The site on this target poses a problem of mixed chemistry: small and aliphatic side chains, spread over helices, a short strand and a loop, lie beside charged ones, so a binder has to cover nonpolar surface without stranding polar groups. The target is a tRNA(Ile)-lysidine synthase substrate-binding domain-containing protein from Cellulomonadaceae, possibly a single domain of it, and the binder is a nanobody. All structures and binding effects here are computed, and however plausible, none has been measured.

Target sequence: MVVDVRVLAGALDAVRRRALRLAAVQAGCPAGSLHRVHVLALDALVVDWHGQGPVDLPGGVAARRACGRLFLGPAGPEHDGRQER

Starting nanobody: EVQLVESGGGLVQAGESLRLSCAASGSISNVLFMGWYRQPPGKQREGVAAIDFEGFRSYAESVKGRFAISKANAKNTVYLQMNSLRPEDTAVYYCKVTGVSGFYWGQGTQVTVSS

Computed backbone of the complex, before any changes:
Amino acid sequence: MVVDVRVLAGALDAVRRRALRLAAVQAGCPAGSLHRVHVLALDALVVDWHGQGPVDLPGGVAARRACGRLFLGPAGPEHDGRQER
Amino acid sequence: EVQLVESGGGLVQAGESLRLSCAASGSISNVLFMGWYRQPPGKQREGVAAIDFEGFRSYAESVKGRFAISKANAKNTVYLQMNSLRPEDTAVYYCKVTGVSGFYWGQGTQVTVSS
């Protein structure tokens, strides 16, 4: 699952976070295991970017930011994403 | 491929109402949300109201209780009802459609609220 960070930039917090939750579920997170703490950690990759490392999500999913994109998928390299910064 | 056409802007007096419309033509896959942004004179563009694919509505704090977003799914159209307008609501208002892989902006419609 790949999301361009710019599609979320400037969006209101509530709809941005709902969109990020959807992306995580589509990447394989069990919806019932995905809580506010996970969504807020994921949201920080968009709105509070400091070059931080991957966010661990339920269901063996990880999210990372590289080159203005979010990559969500199984822990490890992303299928469709760039790996460099 | 997707074009957004805003309408309904204009000049009104404080306390009056306007209704903005945004019609989307074409298609964008996996729409996440649609919404309205505004750019006040000399300021950065800011989010005003959004409605997601499930119908969840969100508003900027400065417009809660005065503005209402809605959509007509069959027409790919989103509306912004703006009541109790204030001079600080003066801005160019933009429609945006946001999908997983991209987004589209409208050209903008001017809203001017005189005291």

Numbering runs sequentially along each chain, with no antibody scheme, and residues belong to the binder unless assigned to the target. Initially, L32 and F33 of CDR1 lie against target A19, with F33 also covering target L8, A11 and V15. In CDR2, D52 and E54 form salt bridges with target R18, while CDR3 rests on target M1, R6 and V7. Each step is compared with the parent, the best design up to that point.

In step 1, L32→F/G102→R is predicted to be advantageous. L32 reached only target A19, whereas the phenyl ring also meets target V3 and L22, and V100 gains contact with target V3 and a main-chain hydrogen bond to target D4. Position 102 only grazes target V7 before and after. Broader nonpolar coverage is a plausible cause, though the two substitutions are not separated. Both are carried forward.

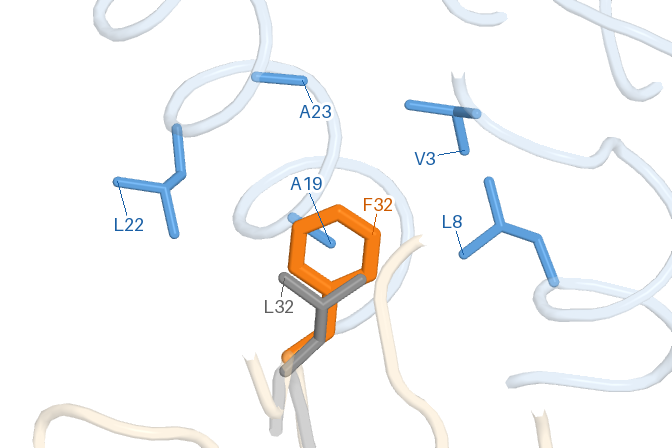
L32→F beside target V3, A19 and L22, with the old side chain gray, the new one orange and target residues blue. Dashes in these pictures mark polar contacts in a single prediction; the text goes by what most predictions agree on, which may be fewer bonds.

In step 2, F32→Y/F53→I is predicted to bind more weakly, and the parent stands. Y32 hydrogen-bonds to target Q26 and reaches target A23 but leaves target V3, while V100 loses its newly gained contacts. I53 scarcely reaches target L22, which the F53 ring covered. The added polar bond apparently does not repay these losses.

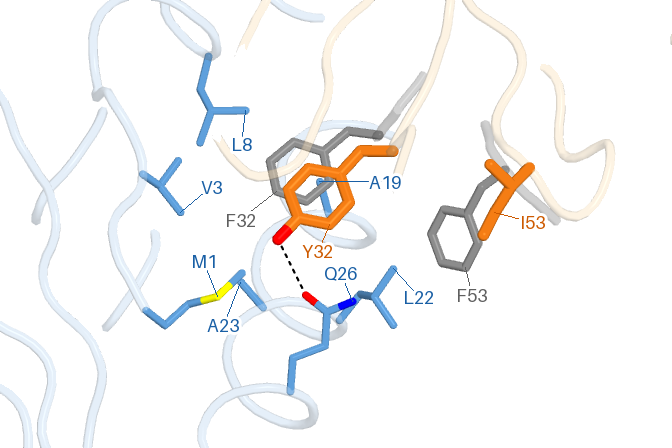
F32→Y/F53→I near target V3, A19, L22 and Q26.

F32→L/F103→D, step 3, is predicted to be tolerated, with no clear change, and is not adopted. Leucine again contacts only target A19, and D103 largely gives up the hold of F103 on target R6 and V7. A new hydrogen bond from K96 to the backbone of target V7 may offset the reduced packing.

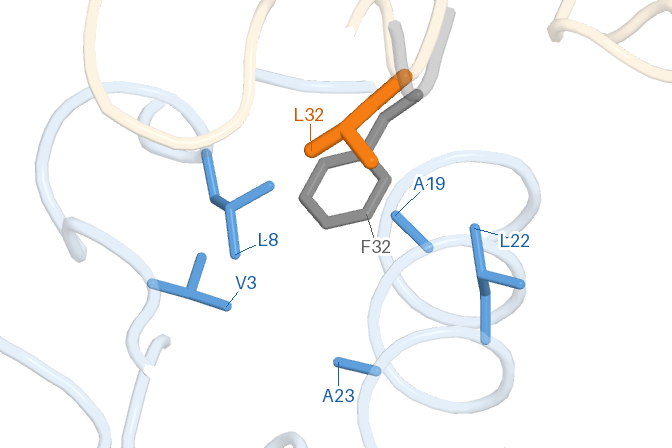
F32→L with target V3, A19 and L22.

With F56→W/Y59→V in step 4, predicted binding is much weaker, and the parent remains. F56 lay against target A14 and R18, and Y59 only brushed target L12. The variant cannot be placed reliably on the target, so contacts cannot show whether the bulkier indole or the loss of tyrosine is responsible.

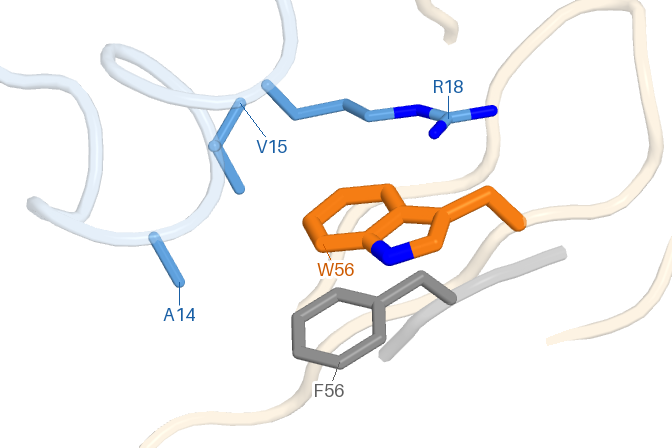
F56→W by target A14, V15 and R18.

Step 5, V100→P, comes out ahead in the prediction. This CDR3 position keeps its contact with target M1 and its main-chain bond to target D4, but loses target V3. The contacts do not explain the gain; proline may restrict the loop to a shape suited to the target strand. P100 joins the parent.

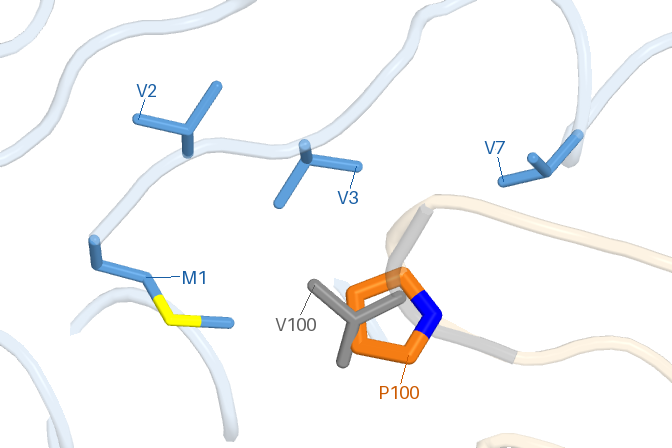
V100→P alongside target M1, V2 and V3.

In step 6, F33→M/G99→H is predicted to be severely damaging and is discarded. F33 spanned target L8, A11, V15 and A19, while G99 sat at the edge of target V7. No dependable binding geometry emerges for the variant. Loss of the flat, rigid ring is a reasonable suspect, but histidine may also contribute.

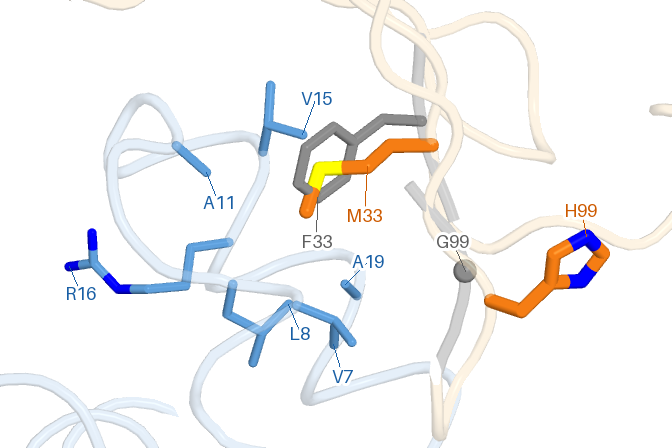
F33→M/G99→H among target V7, L8, A11, V15 and A19.

S58→D/F103→G, step 7, is predicted to bind more tightly. In the parent, S58 makes only marginal contact; D58 sits against target L12 and A14 and hydrogen-bonds to the backbone of target A14 and V15. These residues lie at the start of a helix, where exposed amide NH groups suit a carboxylate. F56 also gains target V15, while D52 loses packing against target R18 and G103 largely releases target V7. Helix capping probably outweighs those losses, and both substitutions are kept.

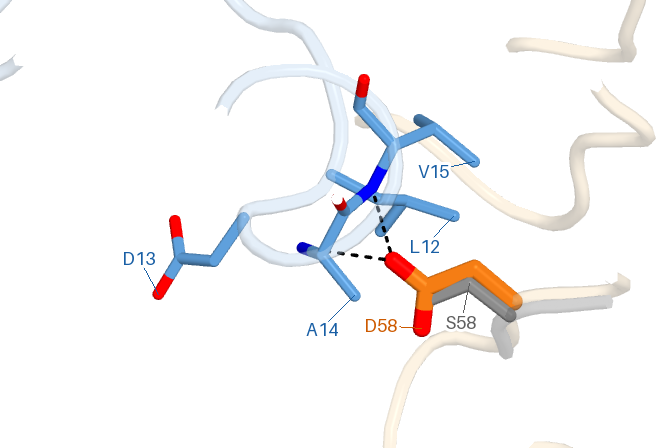
S58→D next to target L12, D13, A14 and V15.

Step 8, F53→S/R102→G, comes out behind in the prediction, leaving the parent in place. Serine makes no stable contact where F53 covered target L22, and position 102 stays peripheral to target V7. Uncovering the leucine is the more visible explanation, although the arginine could matter too.

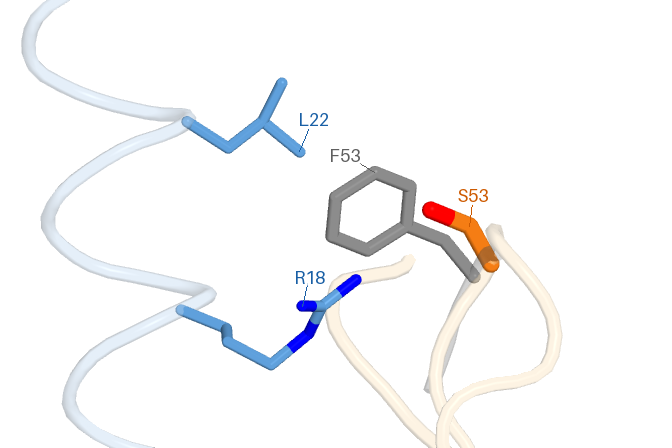
F53→S near target R18 and L22.

In step 9, K96→L is predicted to be damaging and is not retained. In the parent, the lysine donates a hydrogen bond to the backbone of target V7. Leucine cannot do so and makes no lasting contact. A new bond between N30 and target Q26 seems insufficient compensation.

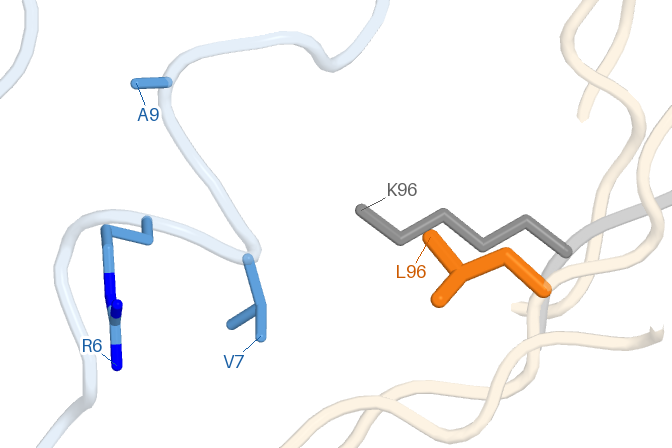
K96→L beside target R6, V7 and A9.

P100→S/S101→T leaves predicted binding essentially unchanged in step 10, so the parent is kept. S100 preserves the main-chain bond to target D4 but loses target M1, while T101 adds packing against target V2 that serine lacked. The two effects may cancel.

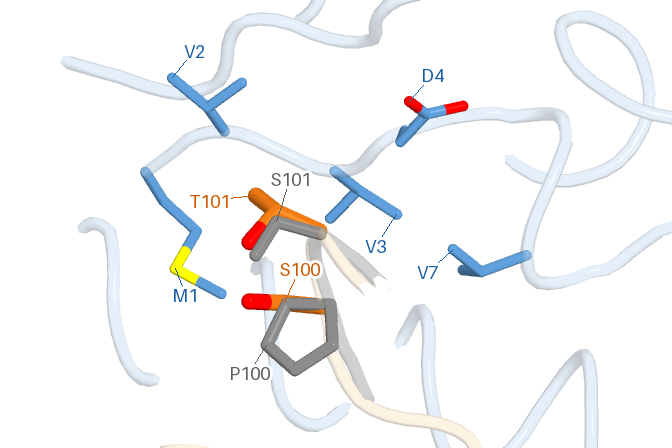
P100→S/S101→T along target M1, V2, V3 and D4.

With D58→E/G99→K in step 11, predicted binding is stronger. E58 reproduces the aspartate's contacts, including the bonds to the backbone of target A14 and V15, and K99 is as marginal to target V7 as glycine was. The only new contact is between F32 and target M1, so the gain cannot be assigned to either substitution. Both pass into the parent.

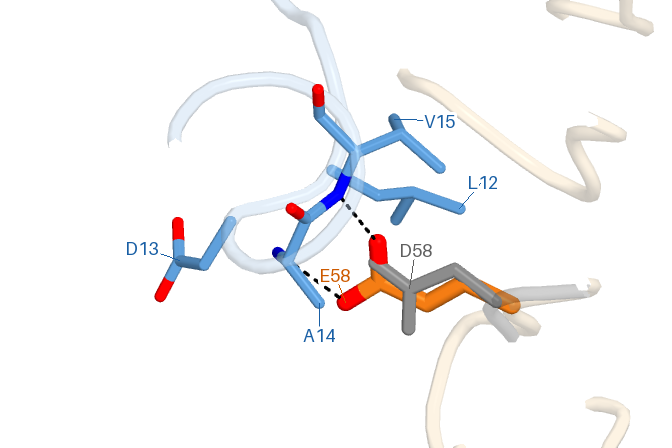
D58→E with target L12, A14 and V15.

Step 12, E54→S/P100→N, is predicted to bind far more weakly and is dropped. The salt bridge from position 54 to target R18 becomes a simple hydrogen bond, though F53 now leans on that arginine. N100 loses both target M1 and the bond to target D4, and F32 also leaves target M1. Weakening two separate anchors could account for the size of the effect.

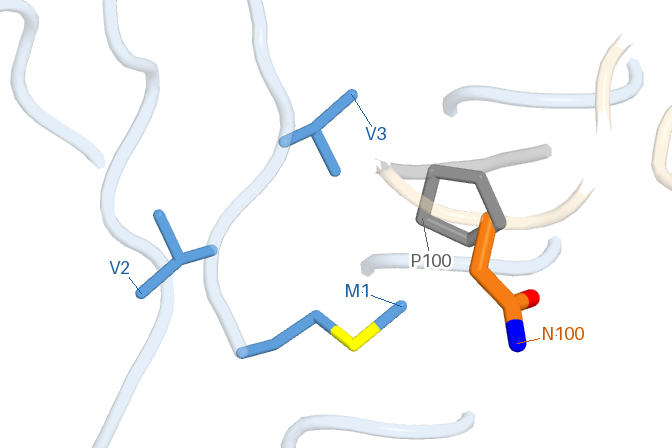
P100→N near target M1, V2 and V3.

In step 13, F33→L/F53→Y comes out behind in the prediction and is set aside. L33 retains target V15 but loses target L8, A11 and A19, whereas Y53 covers target L22 as phenylalanine did. This pattern suggests that leucine is too small for the patch under position 33.

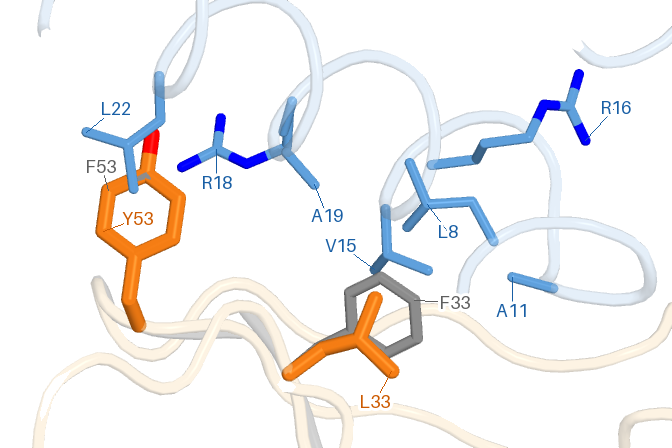
F33→L/F53→Y with target L8, A11, V15, A19 and L22.

S101→K/R102→Y, step 14, is predicted to be tolerated but brings no clear gain, and the parent stays. K101 rests on target V2, which serine only skimmed, and Y102 remains on the fringe of target V7, like arginine. These CDR3 positions appear permissive.

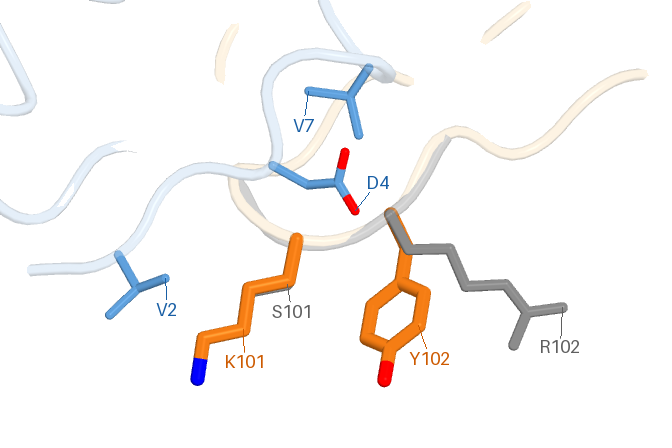
S101→K/R102→Y by target V2, D4 and V7.

In step 15, P100→Q is predicted to bind more weakly, so proline is retained. Glutamine keeps the contacts with target M1 and D4, adds target V2 and V3, and hydrogen-bonds to the backbone of target V2, while F32 loses target M1. The extra contacts bring no benefit, perhaps because a long, flexible side chain is costly to order or disturbs the packing of F32.

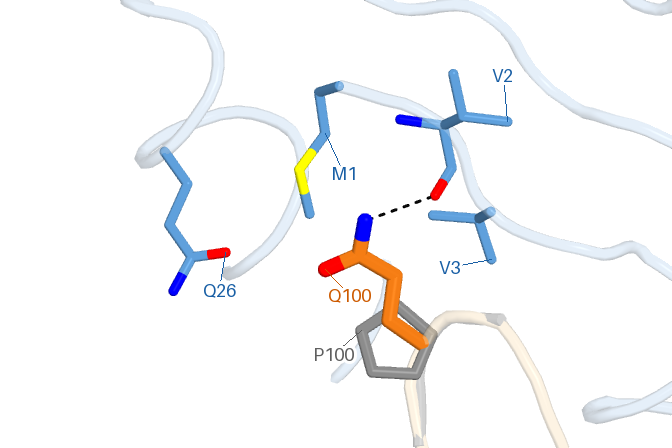
P100→Q against target M1, V2 and V3.

F33→L/T98→I is predicted to be strongly damaging in step 16 and is not carried forward. L33 again keeps only target V15, and I98 contacts target V7 as threonine did. Renewed packing of D52 on target R18 and a bond from E58 to the backbone of target D13 do not rescue it. The larger loss than in step 13 hints that isoleucine adds a penalty, which its contacts do not explain.

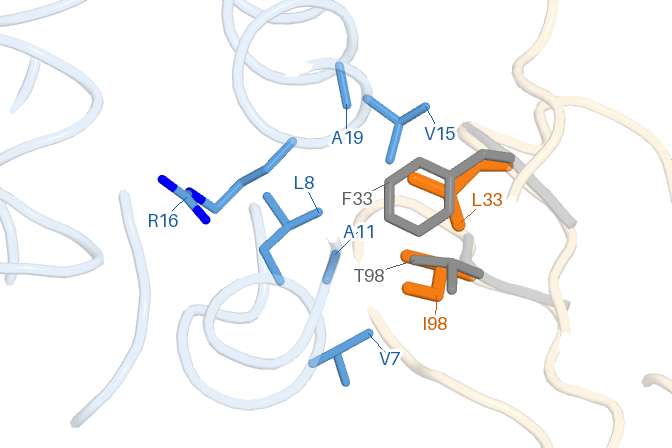
F33→L/T98→I amid target V7, L8, A11, V15 and A19.

With F32→Q/G103→M in step 17, predicted binding is far weaker, and the parent holds. F32 linked target M1 and V3 to target A19 and L22, whereas Q32 makes only glancing contact with target L8 and A19. M103 restores packing on target V7, but Y37 loses target A11 and P100 loses target M1. A polar amide probably suits this nonpolar patch poorly.

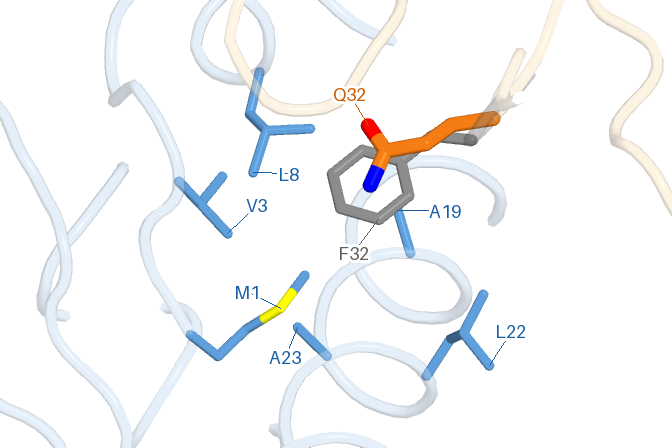
F32→Q facing target M1, V3, L8, A19 and L22.

The best design overall is the product of step 11, carrying L32→F/S58→E/G99→K/V100→P/G102→R/F103→G. It is predicted to bind much more tightly than the starting nanobody, with a confidently modelled interface.

Final nanobody: EVQLVESGGGLVQAGESLRLSCAASGSISNVFFMGWYRQPPGKQREGVAAIDFEGFREYAESVKGRFAISKANAKNTVYLQMNSLRPEDTAVYYCKVTKPSRGYWGQGTQVTVSS

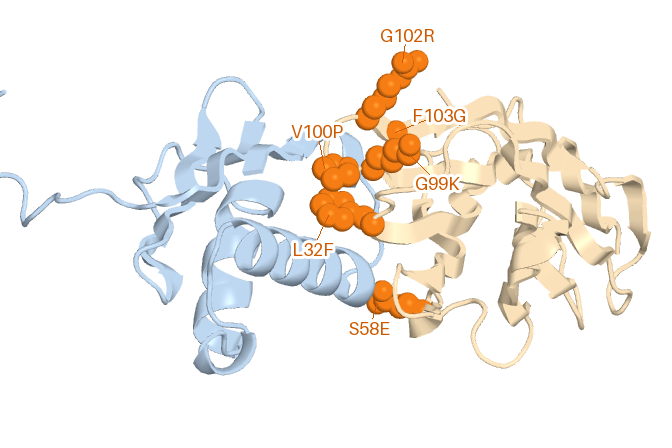
The final complex, with the target pale blue, the binder pale orange and side chains that differ from the start as orange spheres.

The predictions favor aromatic coverage of the target's nonpolar surface: F33 over target L8, A11, V15 and A19, F32 between the target's strand and helix, F53 on target L22, and F56 on target A14, V15 and R18. They favor carboxylates at 52 and 54 for target R18, and at 58 for the start of the target helix. In CDR3 they favor K96 bonded to the backbone of target V7, T98 against that valine, and proline at 100 with its main-chain bond to target D4. The framework adds Y37 on target A11 and a main-chain bond from G47 to target G10, while positions 101 to 103 appear less demanding.

The changes to avoid, by these predictions, are polar side chains at 32, removal of the ring at 33 or 53, loss of the charge at 54 or the donor at 96, and amide side chains at 100. Tryptophan at 56 and isoleucine at 98 also warrant caution. Apart from K96→L and P100→Q, these warnings rest on paired substitutions, so the individual contributions remain inferences.